# Substitutions in a nanobody modelled against a YheU family protein

The site addressed on this YheU family protein from Saccharospirillum mixes aromatic and aliphatic side chains with charged groups and exposed loop backbone. A binder must cover the greasy parts while supplying partners for polar groups that it takes away from water. All structures and outcomes described here came from computer prediction, and none was measured experimentally.

Target sequence: MIIPFERLERETLEQVIREWLMRQGEDWGVEEGSLESAIERARQALSDGRLVLYWDATEENLTLADPRTVPSDDEQESYE

Starting nanobody (VHH) sequence: QVQLQESGGGLVQAGGSLRLSCAASGRTFGIQGMGWFRQAPGKEREFVAAIWPLIEFLNYADSVKGRFTISRDNAKNTVYLQMNSLKPEDTAVYYCAAKVSINIYTLKTYWGQGTQVTVSS

Structure prediction before any mutation:
């Protein structure tokens, strides 16, 4: 379920962003200084609609997602 | 499901420049990030640079920062690595990599076959 990111407190949204970034760049050399810049870039992407805040009812978890990859109610993509 | 083809490697003198290209094909719709890694003989593969188009973010290893620039074609299927002020220590096989979303939580990494860069002193 897509959630309006504006409803989250700033600190809470930042934590969701940090967790998402670490999954993206775990093996790709994300350094401490670049993480702050990446967080700001992710905030802009949310504002531009390039990313969405997604509530996963099954995992009971908030995450960022590419809106093109968010599962619909009627289907779920198969893993390859 | 994603194929990566590197090009632009070769032999260059120290202080010189090269531009690597990586073209992605196949199921490119889900690409979340692309980047470059390198492996010198007898060493582990190491991160060089990456680009994350959704957030317009670039990341570089400290050893190449200021000398290398990663960029992406507007068609978003090709990334480049501009390598300036090359040193003998930059000699390696350079690999293109792409992180592709297979579901909301899971990324899969695809690799190219590599292109040789040799920097002579």
């Amino acid at each position: 379920m897509i959630i309006p990111f504006e409803r989250l407190e700033r600190e809470t949204l930042e934590q969701v962003i940090r967790e998402w970034l670490m999954r993206q760049g775990e093996d790709w050399g994300v350094e401490e200084g670049s993480l702050e810049s990446a967080i700001e870039r992710a905030r802009q992407a949310l504002s531009d609609g390039r990313l969405v805040l997604y509530w996963d009812a099954t995992e009971e978890n908030l995450t960022l997602a590419d809106p093109r990859t968010v599962p619909s109610d009627d289907e779920q993509e198969s893993y390859e | 499901q994603v194929q990566l083809q590197e090009s632009g490697g070769g032999l260059v003198q120290a202080g010189g420049s090269l531009r690597l290209s990586c073209a992605a094909s196949g199921r490119t719709f889900g690409i979340q990030g692309m980047g470059w890694f390198r492996q010198a003989p007898g060493k582990e593969r190491e991160f060089v640079a990456a680009i994350w188009p959704l957030i317009e973010f670039l990341n570089y290893a400290d050893s190449v920062k200021g000398r290398f620039t990663i960029s992406r074609d507007n068609a978003k299927n090709t990334v480049y690595l501009q390598m300036n002020s090359l040193k003998p220590e930059d000699t390696a096989v350079y690999y293109c990599a792409a992180k592709v979303s297979i579901n909301i939580y899971t990324l899969k990494t695809y690799w190219g076959q590599g292109t040789q860069v040799t920097v002579s002193s």

Residues are numbered sequentially along each chain, without an antibody numbering scheme. In the starting model, the binder's framework, CDR2 and CDR3 surrounded target Trp28, CDR2 also lay against the target's helices, and CDR3 reached its strands. Each round modified the running best, initially the starting design.

## Round 1: Tyr105 to Ala

Replacing Tyr105 in CDR3 with Ala left the modelled interface about the same. The tyrosine had hydrogen-bonded to target Asp56 and rested against Asp56 and Thr63, whereas alanine touched only Glu59. Binder Ile104 picked up contact with Asp56, perhaps offsetting the loss. The substitution was not kept.

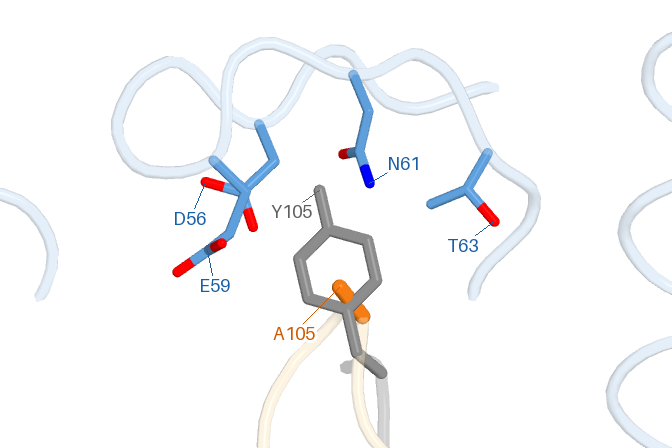
Tyr105 to Ala near target Asp56, Glu59, Asn61 and Thr63, with the old side chain gray, the new one orange and target residues blue. In every panel, a dashed line is a polar contact in that particular model; a bond that most other predictions lack is treated as absent in the text.

## Round 2: Leu54 to Phe

With Leu54 in CDR2 changed to Phe, the modelled interface was essentially unchanged. Phenylalanine preserved the backbone hydrogen bond to target Arg50 and the packing against Leu51 and Asp66, and also reached Arg68. The larger ring apparently fitted without adding benefit, and leucine stayed.

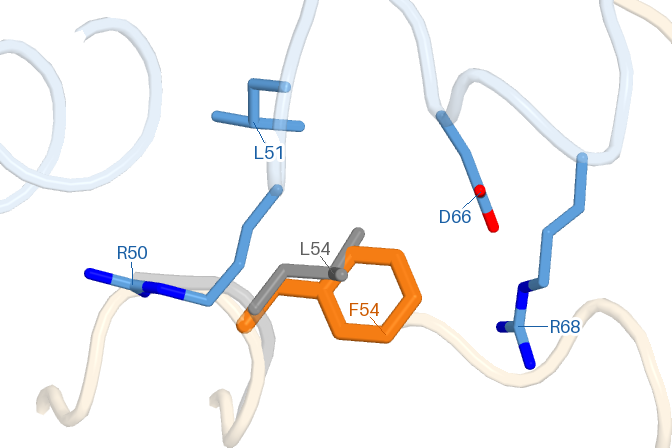
Leu54 to Phe beside target Arg50, Leu51, Asp66 and Arg68.

## Round 3: Leu107 to Gln

Changing Leu107 in CDR3 to Gln made little difference to the modelled interface. Packing against target Gln24 gave way to a hydrogen bond with the same residue. A glutamine offers both methylene groups and an amide, which may explain why either partner served. Leucine was retained.

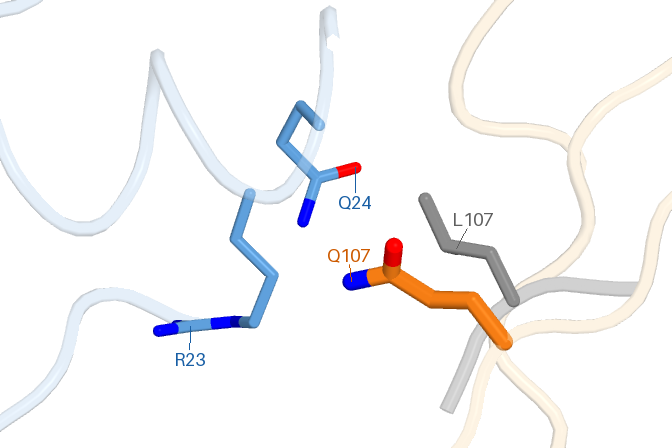
Leu107 to Gln next to target Arg23 and Gln24.

## Round 4: Leu54 to Trp

When Leu54 in CDR2 became Trp, the modelled interface deteriorated. The indole lay against target Trp20 and Leu51, but the backbone hydrogen bond to Arg50 and the contact with Asp66 disappeared. It may have been too bulky to sit where leucine and phenylalanine had, and it was discarded.

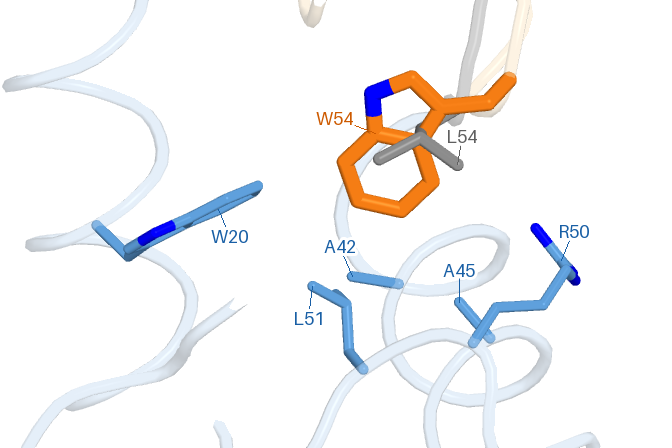
Leu54 to Trp among target Trp20, Ala42, Ala45, Arg50 and Leu51, with the old binder laid onto the new pose.

## Round 5: Ala97 to Leu

The substitution of Ala97 to Leu, at the base of CDR3, caused the modelled interface to deteriorate. Both side chains touched target Trp28, but with leucine present, binder framework residue Phe37 no longer did. The extra bulk probably crowded the pocket holding the indole. Alanine remained.

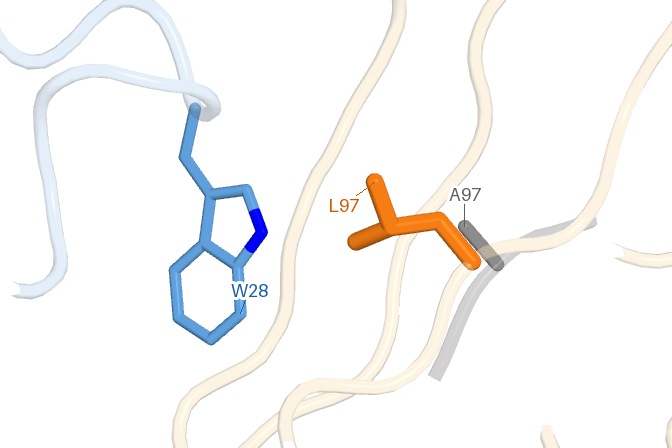
Ala97 to Leu against target Trp28.

## Round 6: Thr109 to Asp

On changing Thr109 in CDR3 to Asp, the modelled interface improved. Threonine had only grazed target Trp28, whereas aspartate lay against it and formed a hydrogen bond, plausibly because a carboxylate is a good acceptor for an indole NH. Binder Lys99 also gained a hydrogen bond to the backbone of target Glu26. This design became the running best.

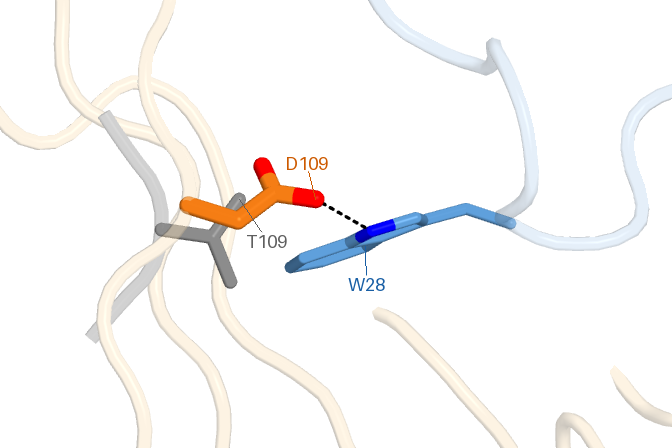
Thr109 to Asp alongside target Trp28.

## Round 7: Lys99 to Arg

Lys99 to Arg, also in CDR3, improved the modelled interface. Lysine had lain against target Gln24 and Trp28 while hydrogen-bonding to the Glu26 backbone. Arginine stayed against Trp28 and bonded to the backbone of both Gln24 and Glu26, and binder Trp52 gained a bond to the Gln24 backbone, although Asp109 lost its packing on Trp28. The broad guanidinium group seemed suited to bridging neighbouring carbonyls. Arg99 joined Asp109 in the running best.

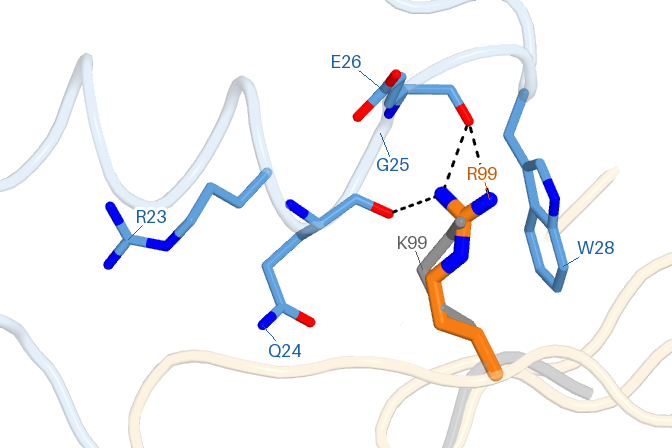
Lys99 to Arg with target Arg23, Gln24, Gly25, Glu26 and Trp28.

## Round 8: Gln32 to Arg

After Gln32 in CDR1 was replaced by Arg, the modelled interface held steady. A hydrogen bond to target Asp66 became a salt bridge with added packing, while binder Leu54 lost contact with that aspartate. Charge pairing may have gained little over the existing bond, since charges are costly to strip of water. The substitution was set aside.

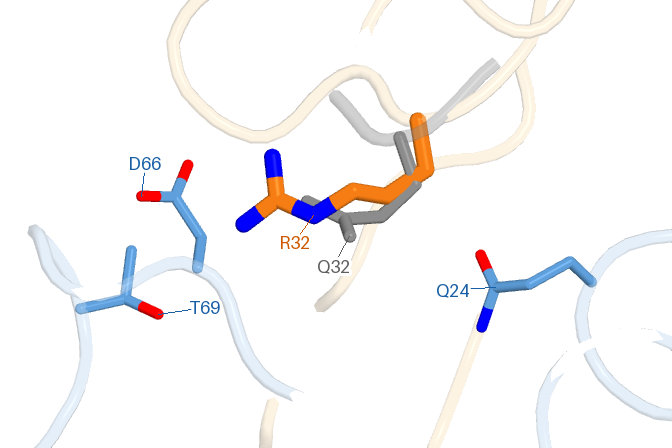
Gln32 to Arg near target Gln24, Asp66 and Thr69.

## Round 9: Gly35 to Arg and Phe57 to Leu

Combining Gly35 to Arg in CDR1 with Phe57 to Leu in CDR2 made the modelled interface deteriorate sharply. Glycine had sat at the fringe of target Trp28, and phenylalanine had covered target Ala38 and Arg41. The variant could not be placed reliably, so its contacts were unknown. Arginine might have obstructed the tryptophan pocket, or leucine covered the helix poorly, but these possibilities could not be separated. Neither was kept.

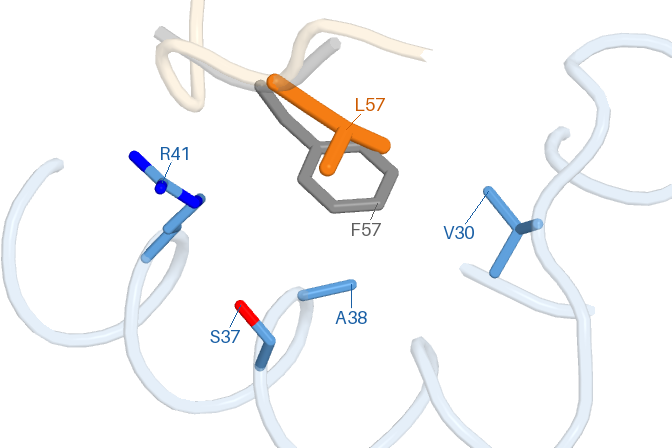
Phe57 to Leu with target Val30, Ser37, Ala38 and Arg41.

## Round 10: Thr106 to Gly

Thr106 to Gly in CDR3 had no clear effect on the modelled interface. Neither residue made lasting contact with the target, consistent with a position outside the binding surface. Neighbouring binder Tyr105 gained hydrogen bonds to target Asp56 and Asn61 without evident benefit, and threonine stayed.

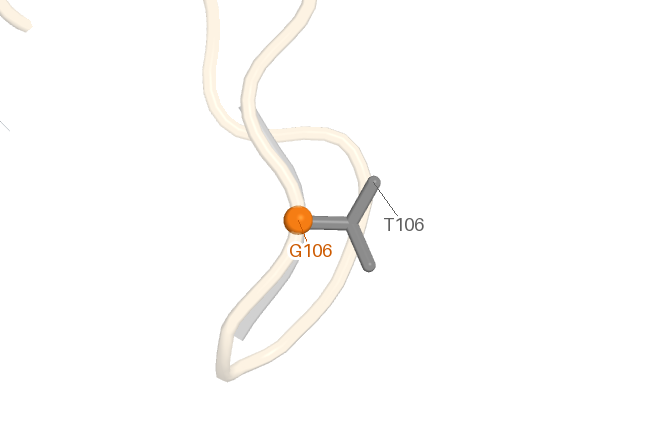
Thr106 to Gly, with no target residue close enough to be drawn.

## Round 11: Gln32 to Arg and Trp52 to Phe

Pairing Gln32 to Arg in CDR1 with Trp52 to Phe in CDR2 gave a comparable modelled interface. Arg32 again formed a salt bridge with target Asp66. Phe52 kept the tryptophan's contacts with target Trp28 and Val30 and touched Gly25, but lost Gln24, including the backbone hydrogen bond, for which a phenyl ring has no donor. The smaller aromatic appeared tolerable in this combination, but the pair was not adopted.

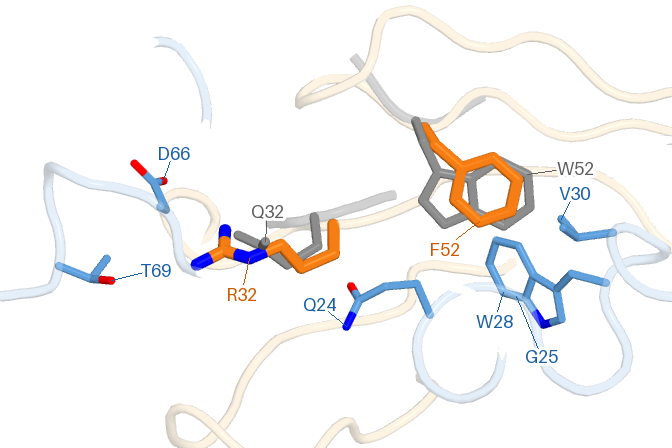
Trp52 to Phe and Gln32 to Arg with target Gln24, Gly25, Trp28, Val30, Asp66 and Thr69.

## Round 12: Ser101 to Gln

The modelled interface stayed level when Ser101 in CDR3 was changed to Gln. Both residues merely brushed target Thr69, so the longer amide apparently found no useful partner. Serine was retained.

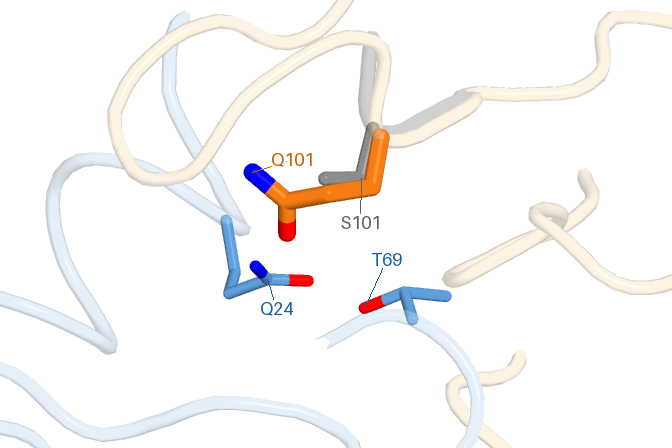
Ser101 to Gln near target Gln24 and Thr69.

## Round 13: Ile104 to Asn and Tyr105 to Phe

Together, Ile104 to Asn and Tyr105 to Phe in CDR3 left the modelled interface much as it was. Asn104 kept contact with target Tyr54, exchanged Val70 for Thr63 and hydrogen-bonded to Asp56. Phe105 spread beyond the tyrosine's contacts to target Arg23, Asn61 and Leu62, while binder Gln32 lost its bond to target Asp66. Gains and losses may have cancelled, and neither substitution was carried forward.

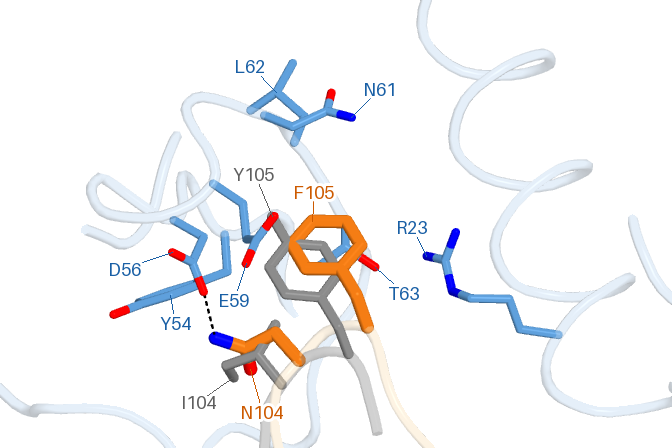
Tyr105 to Phe and Ile104 to Asn with target Arg23, Tyr54, Asp56, Glu59, Asn61, Leu62 and Thr63.

## Round 14: Leu54 to Tyr

With Leu54 in CDR2 changed to Tyr, the modelled interface deteriorated markedly. Tyrosine preserved leucine's contacts with target Arg50, Leu51 and Asp66, reached Arg68, and hydrogen-bonded to Asp66 and Arg68. These contacts did not explain the result. Phenylalanine had been tolerated on the starting design, so the hydroxyl may have carried a cost in strain or lost hydration. Leucine stayed.

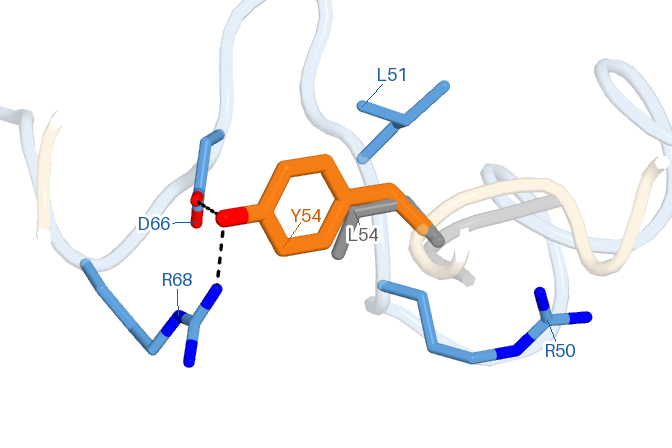
Leu54 to Tyr beside target Arg50, Leu51, Asp66 and Arg68.

## Round 15: Gln32 to Arg and Ile104 to Leu

Gln32 to Arg in CDR1, combined with Ile104 to Leu in CDR3, improved the modelled interface. Arg32 formed its salt bridge with target Asp66, despite lying near the like charge of Arg68. Leu104 stayed against target Tyr54 and exchanged Val70 for Asp56, to which binder Tyr105 regained a hydrogen bond. Arg32 alone had made no clear difference, so the gain presumably came from leucine's differently branched shape or from the combination; Leu104 was not tested alone. Both entered the running best.

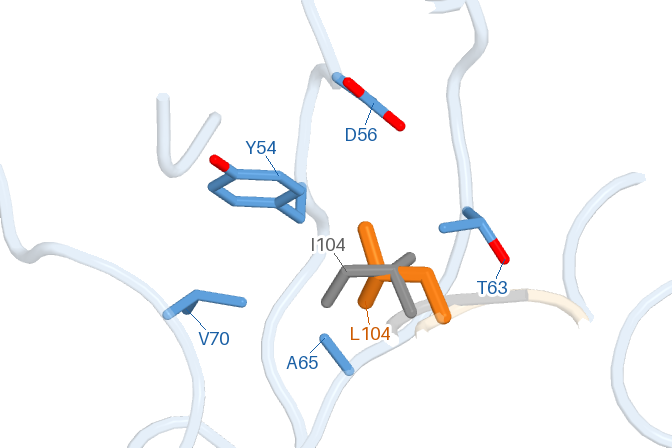
Ile104 to Leu with target Tyr54, Asp56, Thr63, Ala65 and Val70.

## Round 16: Arg99 to Lys and Asp109 to Phe

Under Arg99 to Lys and Asp109 to Phe, both in CDR3, the modelled interface deteriorated severely. Lysine kept the hydrogen bond to the backbone of target Gln24 but not Glu26, and binder Trp52 lost its bond to Gln24. Phe109 lay against target Trp28, as aspartate had, and also met the acidic Asp27. Thinner hydrogen bonding and the loss of the carboxylate could both have contributed, in unknown shares. The pair was discarded.

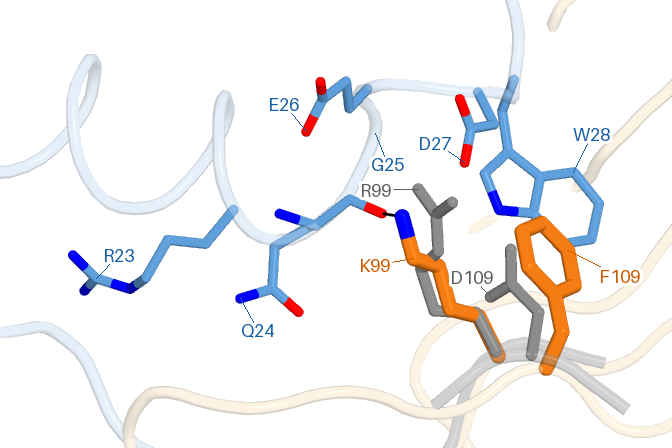
Arg99 to Lys and Asp109 to Phe with target Arg23, Gln24, Gly25, Glu26, Asp27 and Trp28.

## The final design

The best design overall was that of round 15, carrying Gln32 to Arg, Lys99 to Arg, Ile104 to Leu and Thr109 to Asp. Its modelled interface was confidently predicted and greatly improved over the start.

Final sequence: QVQLQESGGGLVQAGGSLRLSCAASGRTFGIRGMGWFRQAPGKEREFVAAIWPLIEFLNYADSVKGRFTISRDNAKNTVYLQMNSLKPEDTAVYYCAARVSINLYTLKDYWGQGTQVTVSS

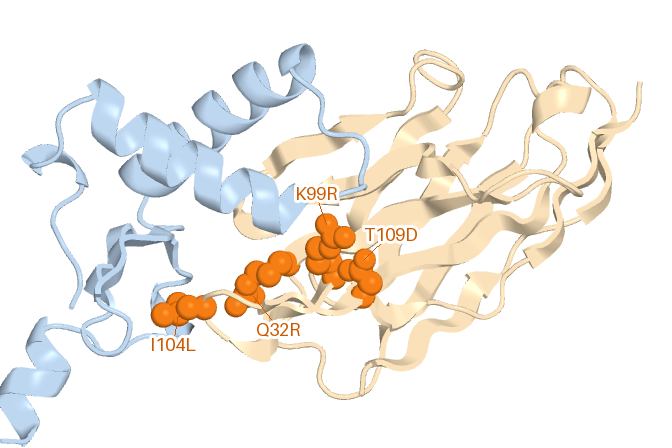
The whole final complex, with the target pale blue, the binder pale orange and side chains that differ from the start as orange spheres.

## What the target wants from a binder

The predictions favored a close-fitting pocket for target Trp28, lined by binder Phe37, Phe47, Ala50, Trp52 and a small residue at 97. Around it they favored polar groups: Arg99 bonding to the backbone of target Gln24 and Glu26, and Asp109 beside the indole, although its hydrogen bond was absent from the final model. Binder Asn59 held the backbone of target Trp28 and Gly29, and Ile55 and Phe57 covered the helices, but these were not tested individually.

At binder position 54, the models accepted Leu or Phe, with the backbone bonded to target Arg50. They favored Leu104 against target Tyr54 together with Arg32 facing Asp66, and tolerated the changes tried at binder positions 101, 105, 106 and 107. They disfavored Trp or Tyr at 54, Leu at 97, Arg35 with Leu57, and Lys99 with Phe109. Additional contacts alone did not ensure stronger predicted binding.